Substitutions in a nanobody designed against UPF0102 protein A2717_00100

Target, UPF0102 protein A2717_00100 from Candidatus Doudnabacteria: MNLGEQGERLVEQYYKQRGYKLLERNYIFPHGKQMGEIDLIFIKDQELVFVEVKARSSNQFGTPFEAVDFSKQRKLVKTAKLYLKTKPQFVDYNYRIDVAAVDIDNSENPVIILENAIEDLD

Starting nanobody, numbered sequentially along the chain: QVQLVETGGGLVQAGGSLRLSCAASGNISNILSMGWYRQAPGKQRELVAAIDSDGGINYADSVQGRFTISRDNAKNAVYLQMNSLTPEDTAVYFCNAIILAPNDPSVARQYWGQGTQVTVSS

In silico complex, binder last:
């Protein structure tokens, strides 16, 4: 398992331990020239959680968090909305988008979640 | 629970300087990063400068060498010294902080100030 996959598995374990159920890994929703990709999708209590997984530098906690590129943020929001709209079982569900920062070498605290990190600005 | 208050904006002539200040108040646990974003009319919000808990600093290319970010840990405050200002620096400047949740060190939350206007006249 490569380092990117190890990081995603740690995030998956983090959410599952907190009662979330995994719905999707590496979801791709093509829409014209802009493809939407979401690393992980979870569900709990009528809420969907879309997760962008990022590597956490051991010496740059703030820097990896300060910018998911706004173009990528808009794609993530658009993809999340389309996921909900194309799946009738989720028509009345709420959603949020989290960013998970992962340090696979930090055995005590390998995952930090920036909860609701990406807002719908449209 | 957490409030960010910006001060120091205003009108300045090109070539001039301003110093922005931002203090976080409320139930503050561990601050992972603080920084400044800006938004000009009709444009997307962009990072200007950020400083993390280890003292790591990131500047946008457009302000490198002209702006200096600094932090007062005792006051939970961040400052932006802006020198050699040009009309392209005209924007609303927003303070940003990423702070760990008080009861869960694996969760962080993002907070924004209300913004302070900086206007640079030619």
């Amino acid at each position: 398992m490569n380092l990117g996959e190890q990081g995603e598995r740690l995030v998956e374990q983090y959410y599952k331990q907190r009662g979330y159920k995994l719905l999707e890994r590496n979801y791709i929703f093509p829409h014209g020239k802009q493809m939407g990709e979401i690393d992980l999708i979870f569900i709990k209590d009528q809420e969907l959680v879309f997760v962008e997984v990022k590597a956490r530098s051991s010496n740059q906690f703030g820097t990896p968090f300060e910018a998911v590129d706004f173009s990528k943020q808009r794609k993530l929001v658009k993809t999340a909305k389309l996921y909900l709209k194309t799946k009738p079982q989720f028509v009345d569900y709420n959603y949020r988008i989290d960013v998970a920062a992962v340090d696979i070498d930090n055995s005590e605290n390998p995952v930090i979640i920036l909860e609701n990190a990406i807002e719908d600005l449209d | 629970q957490v409030q960010l208050v910006e001060t120091g904006g205003g009108l300045v002539q090109a070539g001039g300087s301003l110093r922005l200040s931002c203090a976080a108040s409320g139930n503050i646990s561990n601050i992972l990063s603080m920084g400044w974003y800006r938004q000009a009319p009709g444009k997307q919000r962009e990072l200007v400068a950020a400083i993390d808990s280890d003292g790591g600093i990131n500047y946008a290319d457009s302000v490198q060498g002209r702006f200096t970010i600094s932090r007062d840990n005792a006051k939970n405050a961040v400052y932006l010294q802006m020198n050699s200002l040009t009309p392209e620096d005209t924007a609303v400047y927003f303070c940003n902080a990423i702070i760990l949740a008080p009861n869960d060190p694996s969760v962080a939350r993002q907070y924004w100030g209300q913004g302070t206007q900086v206007t640079v006249s030619s």

All structures and changes in binding described here were predicted by computation, and none was measured.

Round 1 introduced Asn58Tyr + Leu100Met into the starting nanobody. Asn58, in CDR2, had grazed target Thr63 and Glu66, and Leu100, in CDR3, had grazed target Ile112. The calculation was indifferent to the pair, so the starting sequence remained the working design. Neither new side chain held a steady contact, suggesting that both positions were peripheral.

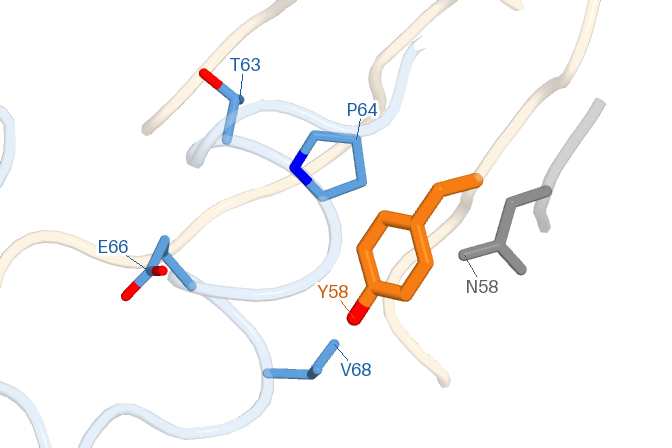
Asn58Tyr near target Thr63 and Glu66, with the old side chain in gray, the new one in orange and target residues in blue. These views use one predicted model apiece and draw its polar contacts as dashes; the text follows the consensus of the predictions, so the two can differ.

Round 2 tested Ser106Gly + Ala108Asn in CDR3. Ser106 had hydrogen-bonded to and packed against target Tyr14, and Ala108 had rested on target Leu114. Their backbones had paired with the target strand, both at Ile113 and Ala108 also at Glu115. The variant was strongly disfavored by the calculation and discarded. No reliable pose emerged, but flexible glycine and polar asparagine may have undermined the strand pairing.

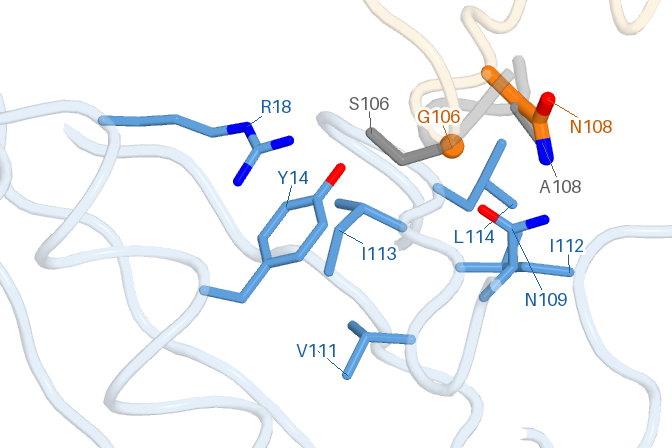
Ser106Gly + Ala108Asn near target Tyr14, Ile113 and Leu114.

In round 3, Ser106Trp + Val107Leu replaced the serine bonded to target Tyr14 and the valine lying against target Glu115. Predicted binding was essentially unchanged, and the working design stood. Trp106 kept the backbone bond and packed on target Tyr14, Pro110 and Val111, while Leu107 met target Ile113. Binder Asp104 gained bonds to target Tyr14 and Arg18, which may have helped offset the lost serine hydroxyl.

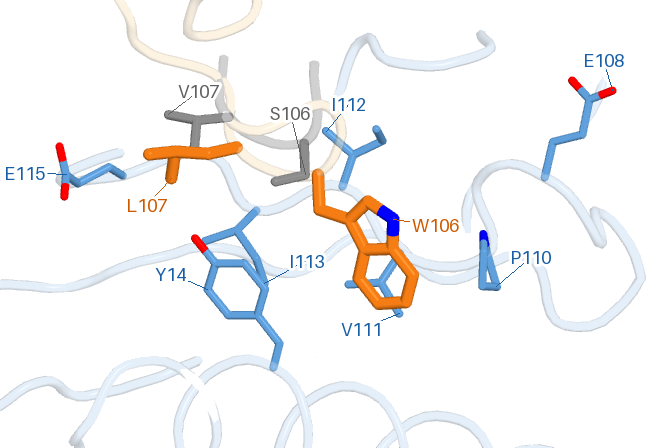
Ser106Trp + Val107Leu near target Tyr14, Pro110, Val111 and Ile113.

Round 4 combined Asp104Phe + Val107Gly, altering an aspartate that brushed target Tyr14 and the valine on target Glu115. This design was expected to be a much weaker binder and was dropped. Its pose was too uncertain to interpret, although glycine would be a poor replacement for strand-favoring valine.

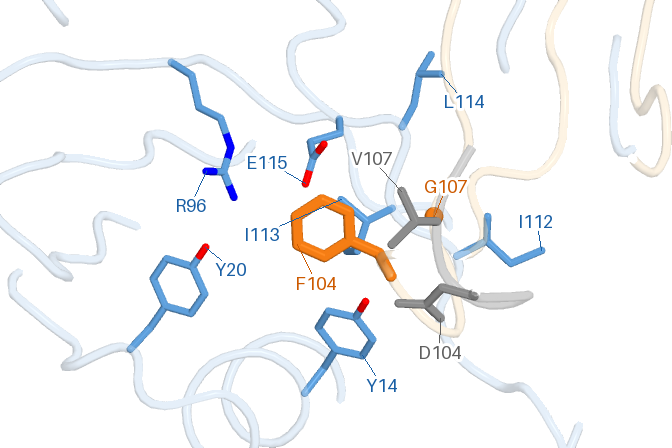
Asp104Phe + Val107Gly, overlaid on the earlier design's pose, near target Tyr14, Ile113 and Glu115.

Round 5 brought Asp52Glu + Ser106Thr. Asp52, in CDR2, had only skimmed target Asn59 and Gln60, whereas Ser106 engaged target Tyr14 and Ile113. The calculation favored the pair, which became the working design. The longer Glu52 reached target Gly62 and hydrogen-bonded to the backbone of Thr63. Thr106 retained all of serine's contacts, and its branched side chain may have steadied the strand. Either change could have supplied the gain.

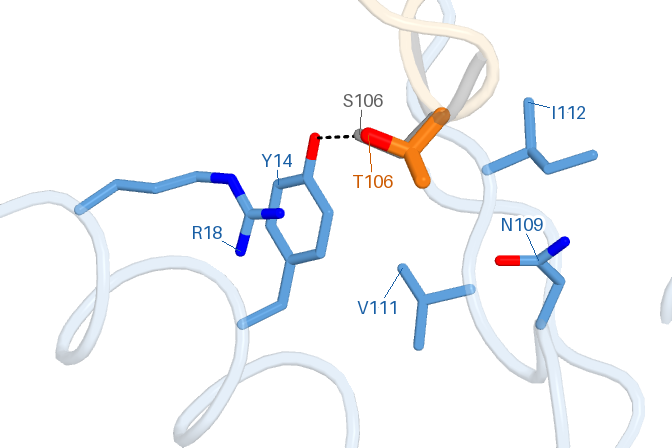
Ser106Thr near target Tyr14, Arg18 and Val111.

Round 6 applied Glu52Asp + Asp54Glu to the glutamate contacting target Gly62 and Thr63 and to an aspartate at the fringe of target Asn59. The variant was expected to bind about as well and was not adopted. Asp52 only grazed target Thr63, but Glu54 packed against target Gln60, so one contact with this loop may have compensated for another.

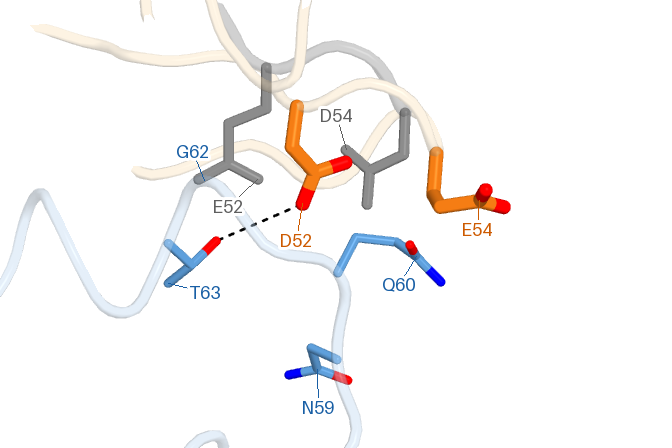
Glu52Asp + Asp54Glu near target Asn59, Gln60, Gly62 and Thr63.

Round 7 examined Ile98Met + Thr106Leu. Ile98, in CDR3, had lain against target Phe65 and Leu114, and Thr106 had hydrogen-bonded to target Tyr14. A far weaker binder was predicted, and the pair was rejected. The pose shifted, with Met98 trading target Phe65 for Pro64, and Leu106 touching target Tyr14 and Asn109 without a side-chain hydrogen bond. Because tryptophan had been tolerated at 106, disturbed packing at 98 was a plausible contributor.

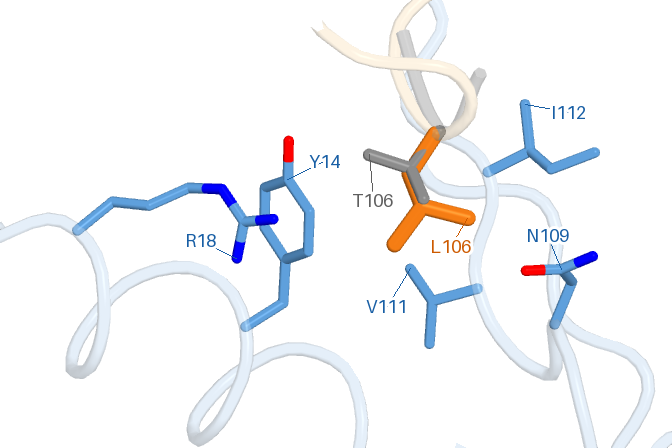
Thr106Leu near target Tyr14, Asn109 and Val111.

In round 8, Gly56Tyr + Val107Ile changed a CDR2 glycine with no stable contact and the valine beside target Glu115. The result was expected to be a stronger binder and became the working design. Tyr56 packed against target Phe61 and Gly62, while Ile107 kept valine's contact. The added aromatic packing offered the likelier explanation, although it was not tested alone.

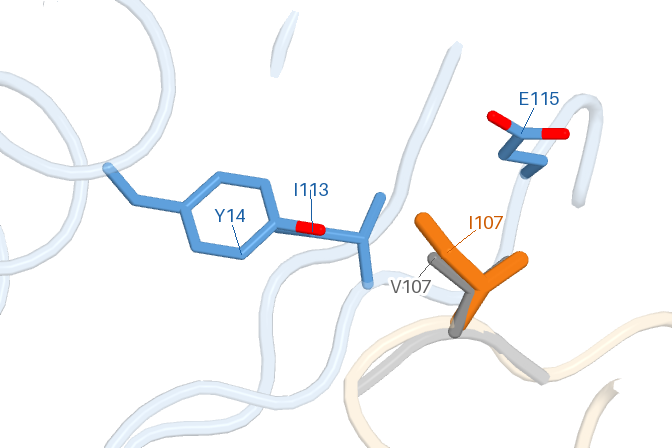
Val107Ile near target Tyr14, Ile113 and Glu115.

Round 9 made Asn30Ser + Asn103Asp, in CDR1 and CDR3, where neither asparagine had steadily touched the target. The calculation showed no real preference, and the working design was retained. The replacements also made no lasting contact, consistent with positions outside the interface.

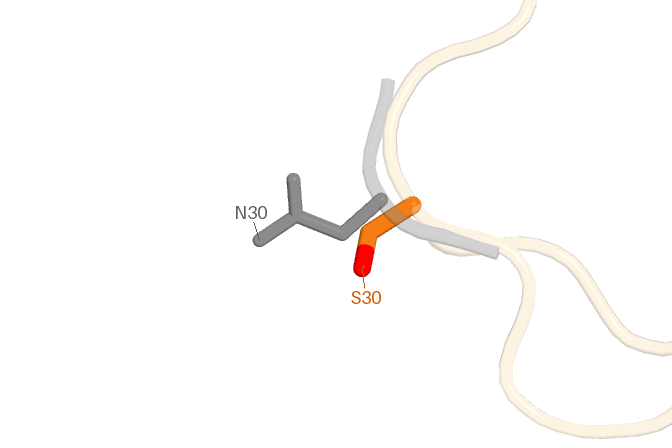
Asn30Ser, with no target residue close enough to be drawn.

Round 10 tested Pro105Tyr + Ala108Leu. Pro105 had brushed target Ile112, and Ala108 had lain on target Leu114 within the paired strand. These substitutions were disfavored by the calculation and left behind. Tyr105 hydrogen-bonded to target Asn109, and Leu108 added packing on target Ile112 while keeping its backbone bonds. However, the nanobody moved, separating its Glu52 from target Thr63 and its Tyr56 from target Phe61. Extra bulk in CDR3 may have displaced CDR2.

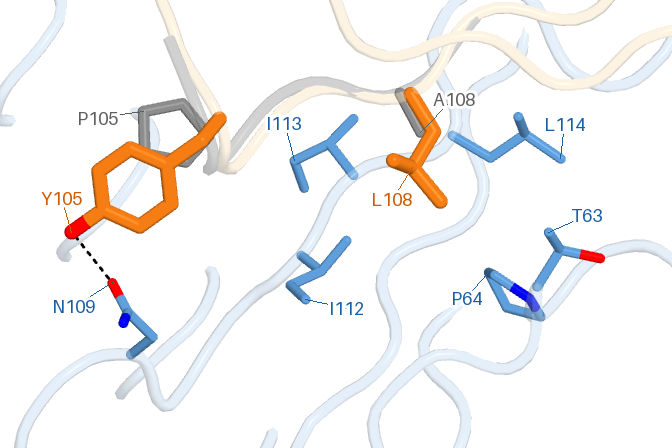
Pro105Tyr + Ala108Leu near target Asn109, Ile112 and Leu114.

Round 11 paired Asn58Arg + Ile107Val, at residues that had respectively grazed target Glu66 and packed on target Glu115. Expected binding hardly moved, so neither was kept. Arg58 packed on target Glu66 and hydrogen-bonded to its backbone, without forming a salt bridge. Val107 preserved the Glu115 contact, suggesting that valine and isoleucine were nearly interchangeable there.

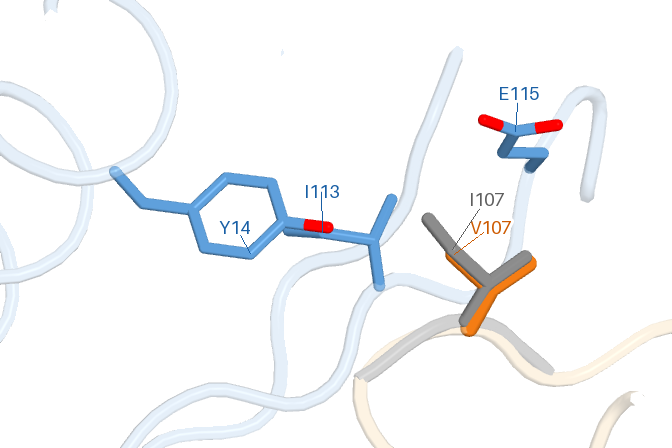
Ile107Val beside target Ile113 and Glu115, with Tyr14 also shown.

Round 12 introduced Leu32Asp + Tyr56Ser. Leu32, in CDR1, had packed against target Phe65, and Tyr56 against target Phe61 and Gly62. The variant was expected to be a weaker binder and was set aside. In a shifted pose, Asp32 lay against target Phe61, Ser56 had no steady partner, and binder Ile98 lost target Phe65. Small polar side chains probably covered these phenylalanines poorly.

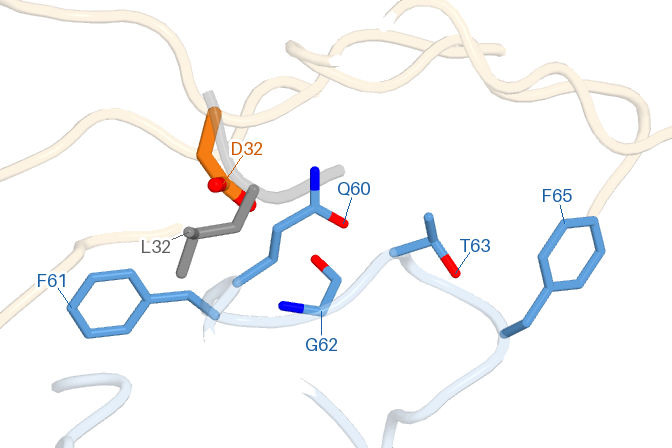
Leu32Asp near target Phe61, Gly62 and Phe65.

In round 13, Tyr56Gly + Arg109Glu replaced the ring on target Phe61 and the CDR3 arginine salt-bridged to target Glu115. The calculation disfavored this combination, leaving the working design in place. The pose changed, Gly56 merely skimmed target Gln60, and Glu109 just reached target Leu114. Lost aromatic packing and a reversed charge near target Glu115 could each have contributed.

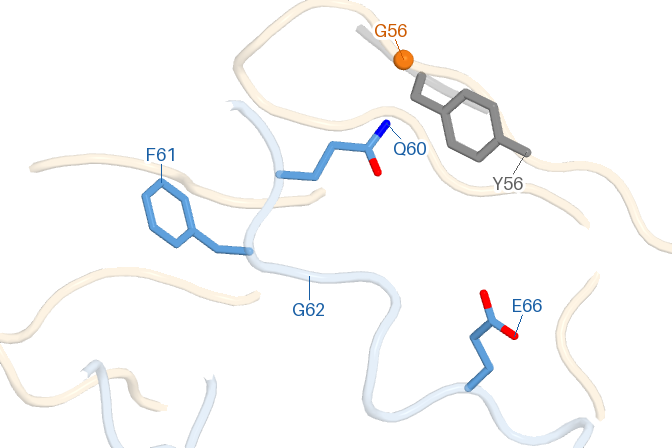
Tyr56Gly near target Gln60, Phe61 and Gly62.

Round 14 tried Leu32Glu + Ile107Arg, at the hydrophobic residues lying on target Phe65 and Glu115, respectively. Much weaker binding was expected, and the variant was abandoned. Arg107 formed a salt bridge with target Glu115, but Glu32 held no contact, and in the altered pose binder Ala108 left target Leu114. The new charge pair apparently could not repay the lost hydrophobic packing.

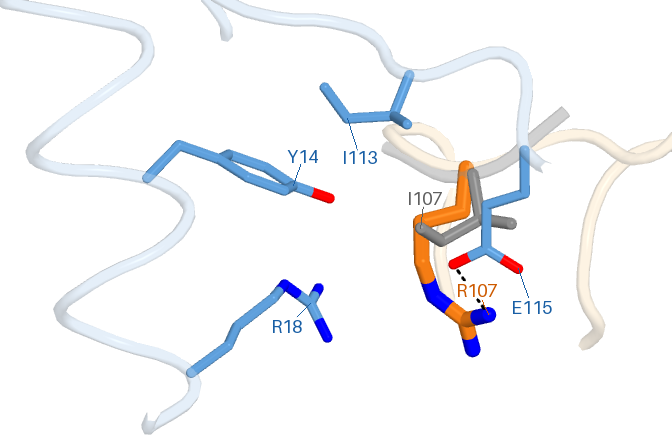
Ile107Arg near target Ile113 and Glu115.

Round 15 combined Ile107Val + Gln110Trp in CDR3. Ile107 had rested on target Glu115, and Gln110 had hydrogen-bonded to the backbone of target Ala117. The pair was disfavored by the calculation and not retained. Val107 kept its contact, while Trp110 exchanged the hydrogen bond for packing on target Val68 and Leu114. Since valine had been tolerated at 107, the tryptophan was the more probable cause.

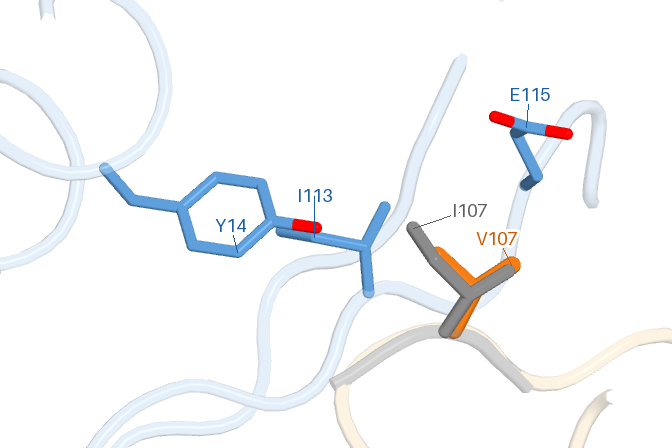
Ile107Val near target Tyr14, Ile113 and Glu115.

Round 16 applied Ile107Phe + Arg109Lys to two residues engaging target Glu115, by packing and by a salt bridge. The calculation heavily disfavored the variant, and it was discarded. No dependable pose was available to explain why. The ring may have fitted poorly, or lysine may have failed to reproduce arginine's reach and bonding geometry.

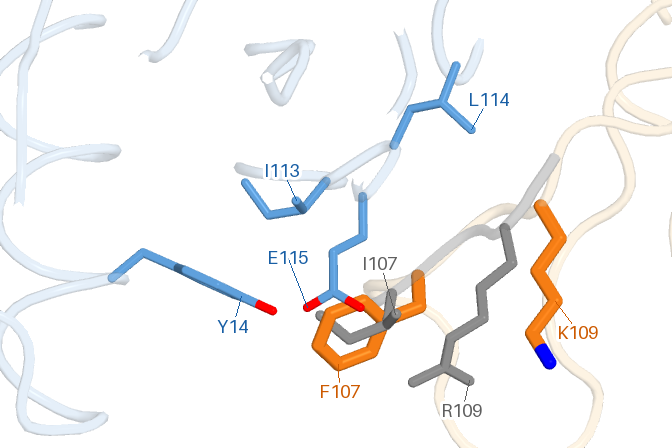
Ile107Phe + Arg109Lys near target Ile113, Leu114 and Glu115.

Round 17 tested Ser33Ile + Asp54Gly. Ser33, in CDR1, had lacked a steady contact, and Asp54 had grazed target Gly62. A stronger binder was expected, and this became the working design. Binder Ile33 and Leu32 both packed on target Phe61. Gly54 made no stable contact, but binder Glu52 left target Thr63 for Gln60 and the Phe61 backbone. Better burial of Phe61 was a likely benefit, though glycine may also have let CDR2 adjust.

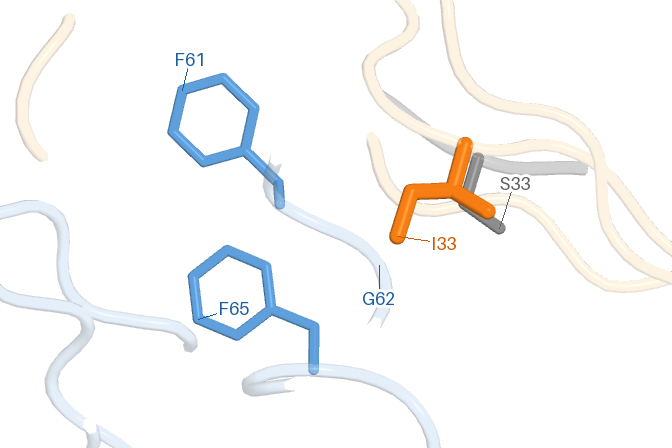
Ser33Ile near target Phe61, Gly62 and Phe65.

Round 18 introduced Ile98Ala + Thr106Tyr, replacing the isoleucine spanning target Phe65 and Leu114 and the threonine bonded to target Tyr14. The variant was expected to be a far weaker binder and was rejected. Ala98 touched only Phe65, and Tyr106 packed on target Tyr14 and Asn109 without the side-chain hydrogen bond. As in round 7, both positions changed together, so their effects could not be separated.

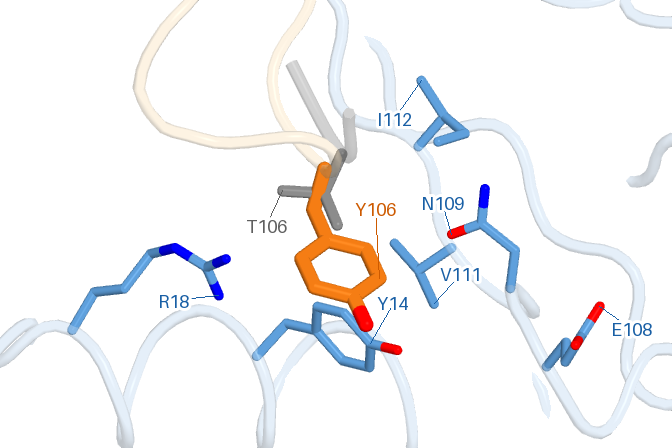
Thr106Tyr near target Tyr14, Asn109 and Val111.

The best design overall came from round 17 and carried Ser33Ile + Asp52Glu + Asp54Gly + Gly56Tyr + Ser106Thr + Val107Ile. It was expected to be a much stronger binder than the starting nanobody, although its interface was predicted with only moderate confidence.

Final sequence: QVQLVETGGGLVQAGGSLRLSCAASGNISNILIMGWYRQAPGKQRELVAAIESGGYINYADSVQGRFTISRDNAKNAVYLQMNSLTPEDTAVYFCNAIILAPNDPTIARQYWGQGTQVTVSS

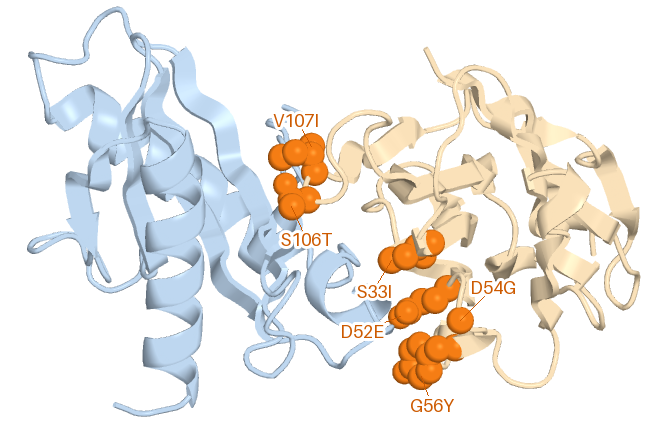
The final complex, with the target in pale blue, the nanobody in pale orange and side chains differing from the start as orange spheres.

For this target, the predictions favored a CDR3 whose backbone paired with target Ile113 and Glu115. Along that stretch of the binder, they favored threonine or serine at 106 for target Tyr14 (tryptophan was also tolerated), a branched aliphatic residue at 107, and a small alanine at 108 against target Leu114. Binder Arg109 supplied the salt bridge to target Glu115, and Gln110 bonded to the backbone of target Ala117.

The predictions also favored hydrophobic cover for the target's phenylalanines, with binder Leu32 and Ile33 on Phe61 and binder Ile98 across Phe65 and Leu114. Binder Glu52 bonded to the target backbone at Phe61 and Gly62, while framework Gln44 and Arg45 rested on target Arg74 and Phe70. Tyr56 accompanied a predicted gain, though it held no steady contact in the final model.

The calculation disfavored designs with acidic residues at binder position 32, glycine at 106 or 107, arginine or phenylalanine at 107, larger residues at 108, or replacements of Ile98, Arg109 or Gln110. Each preference rested on paired substitutions, and added contacts often failed to help when existing ones were disturbed.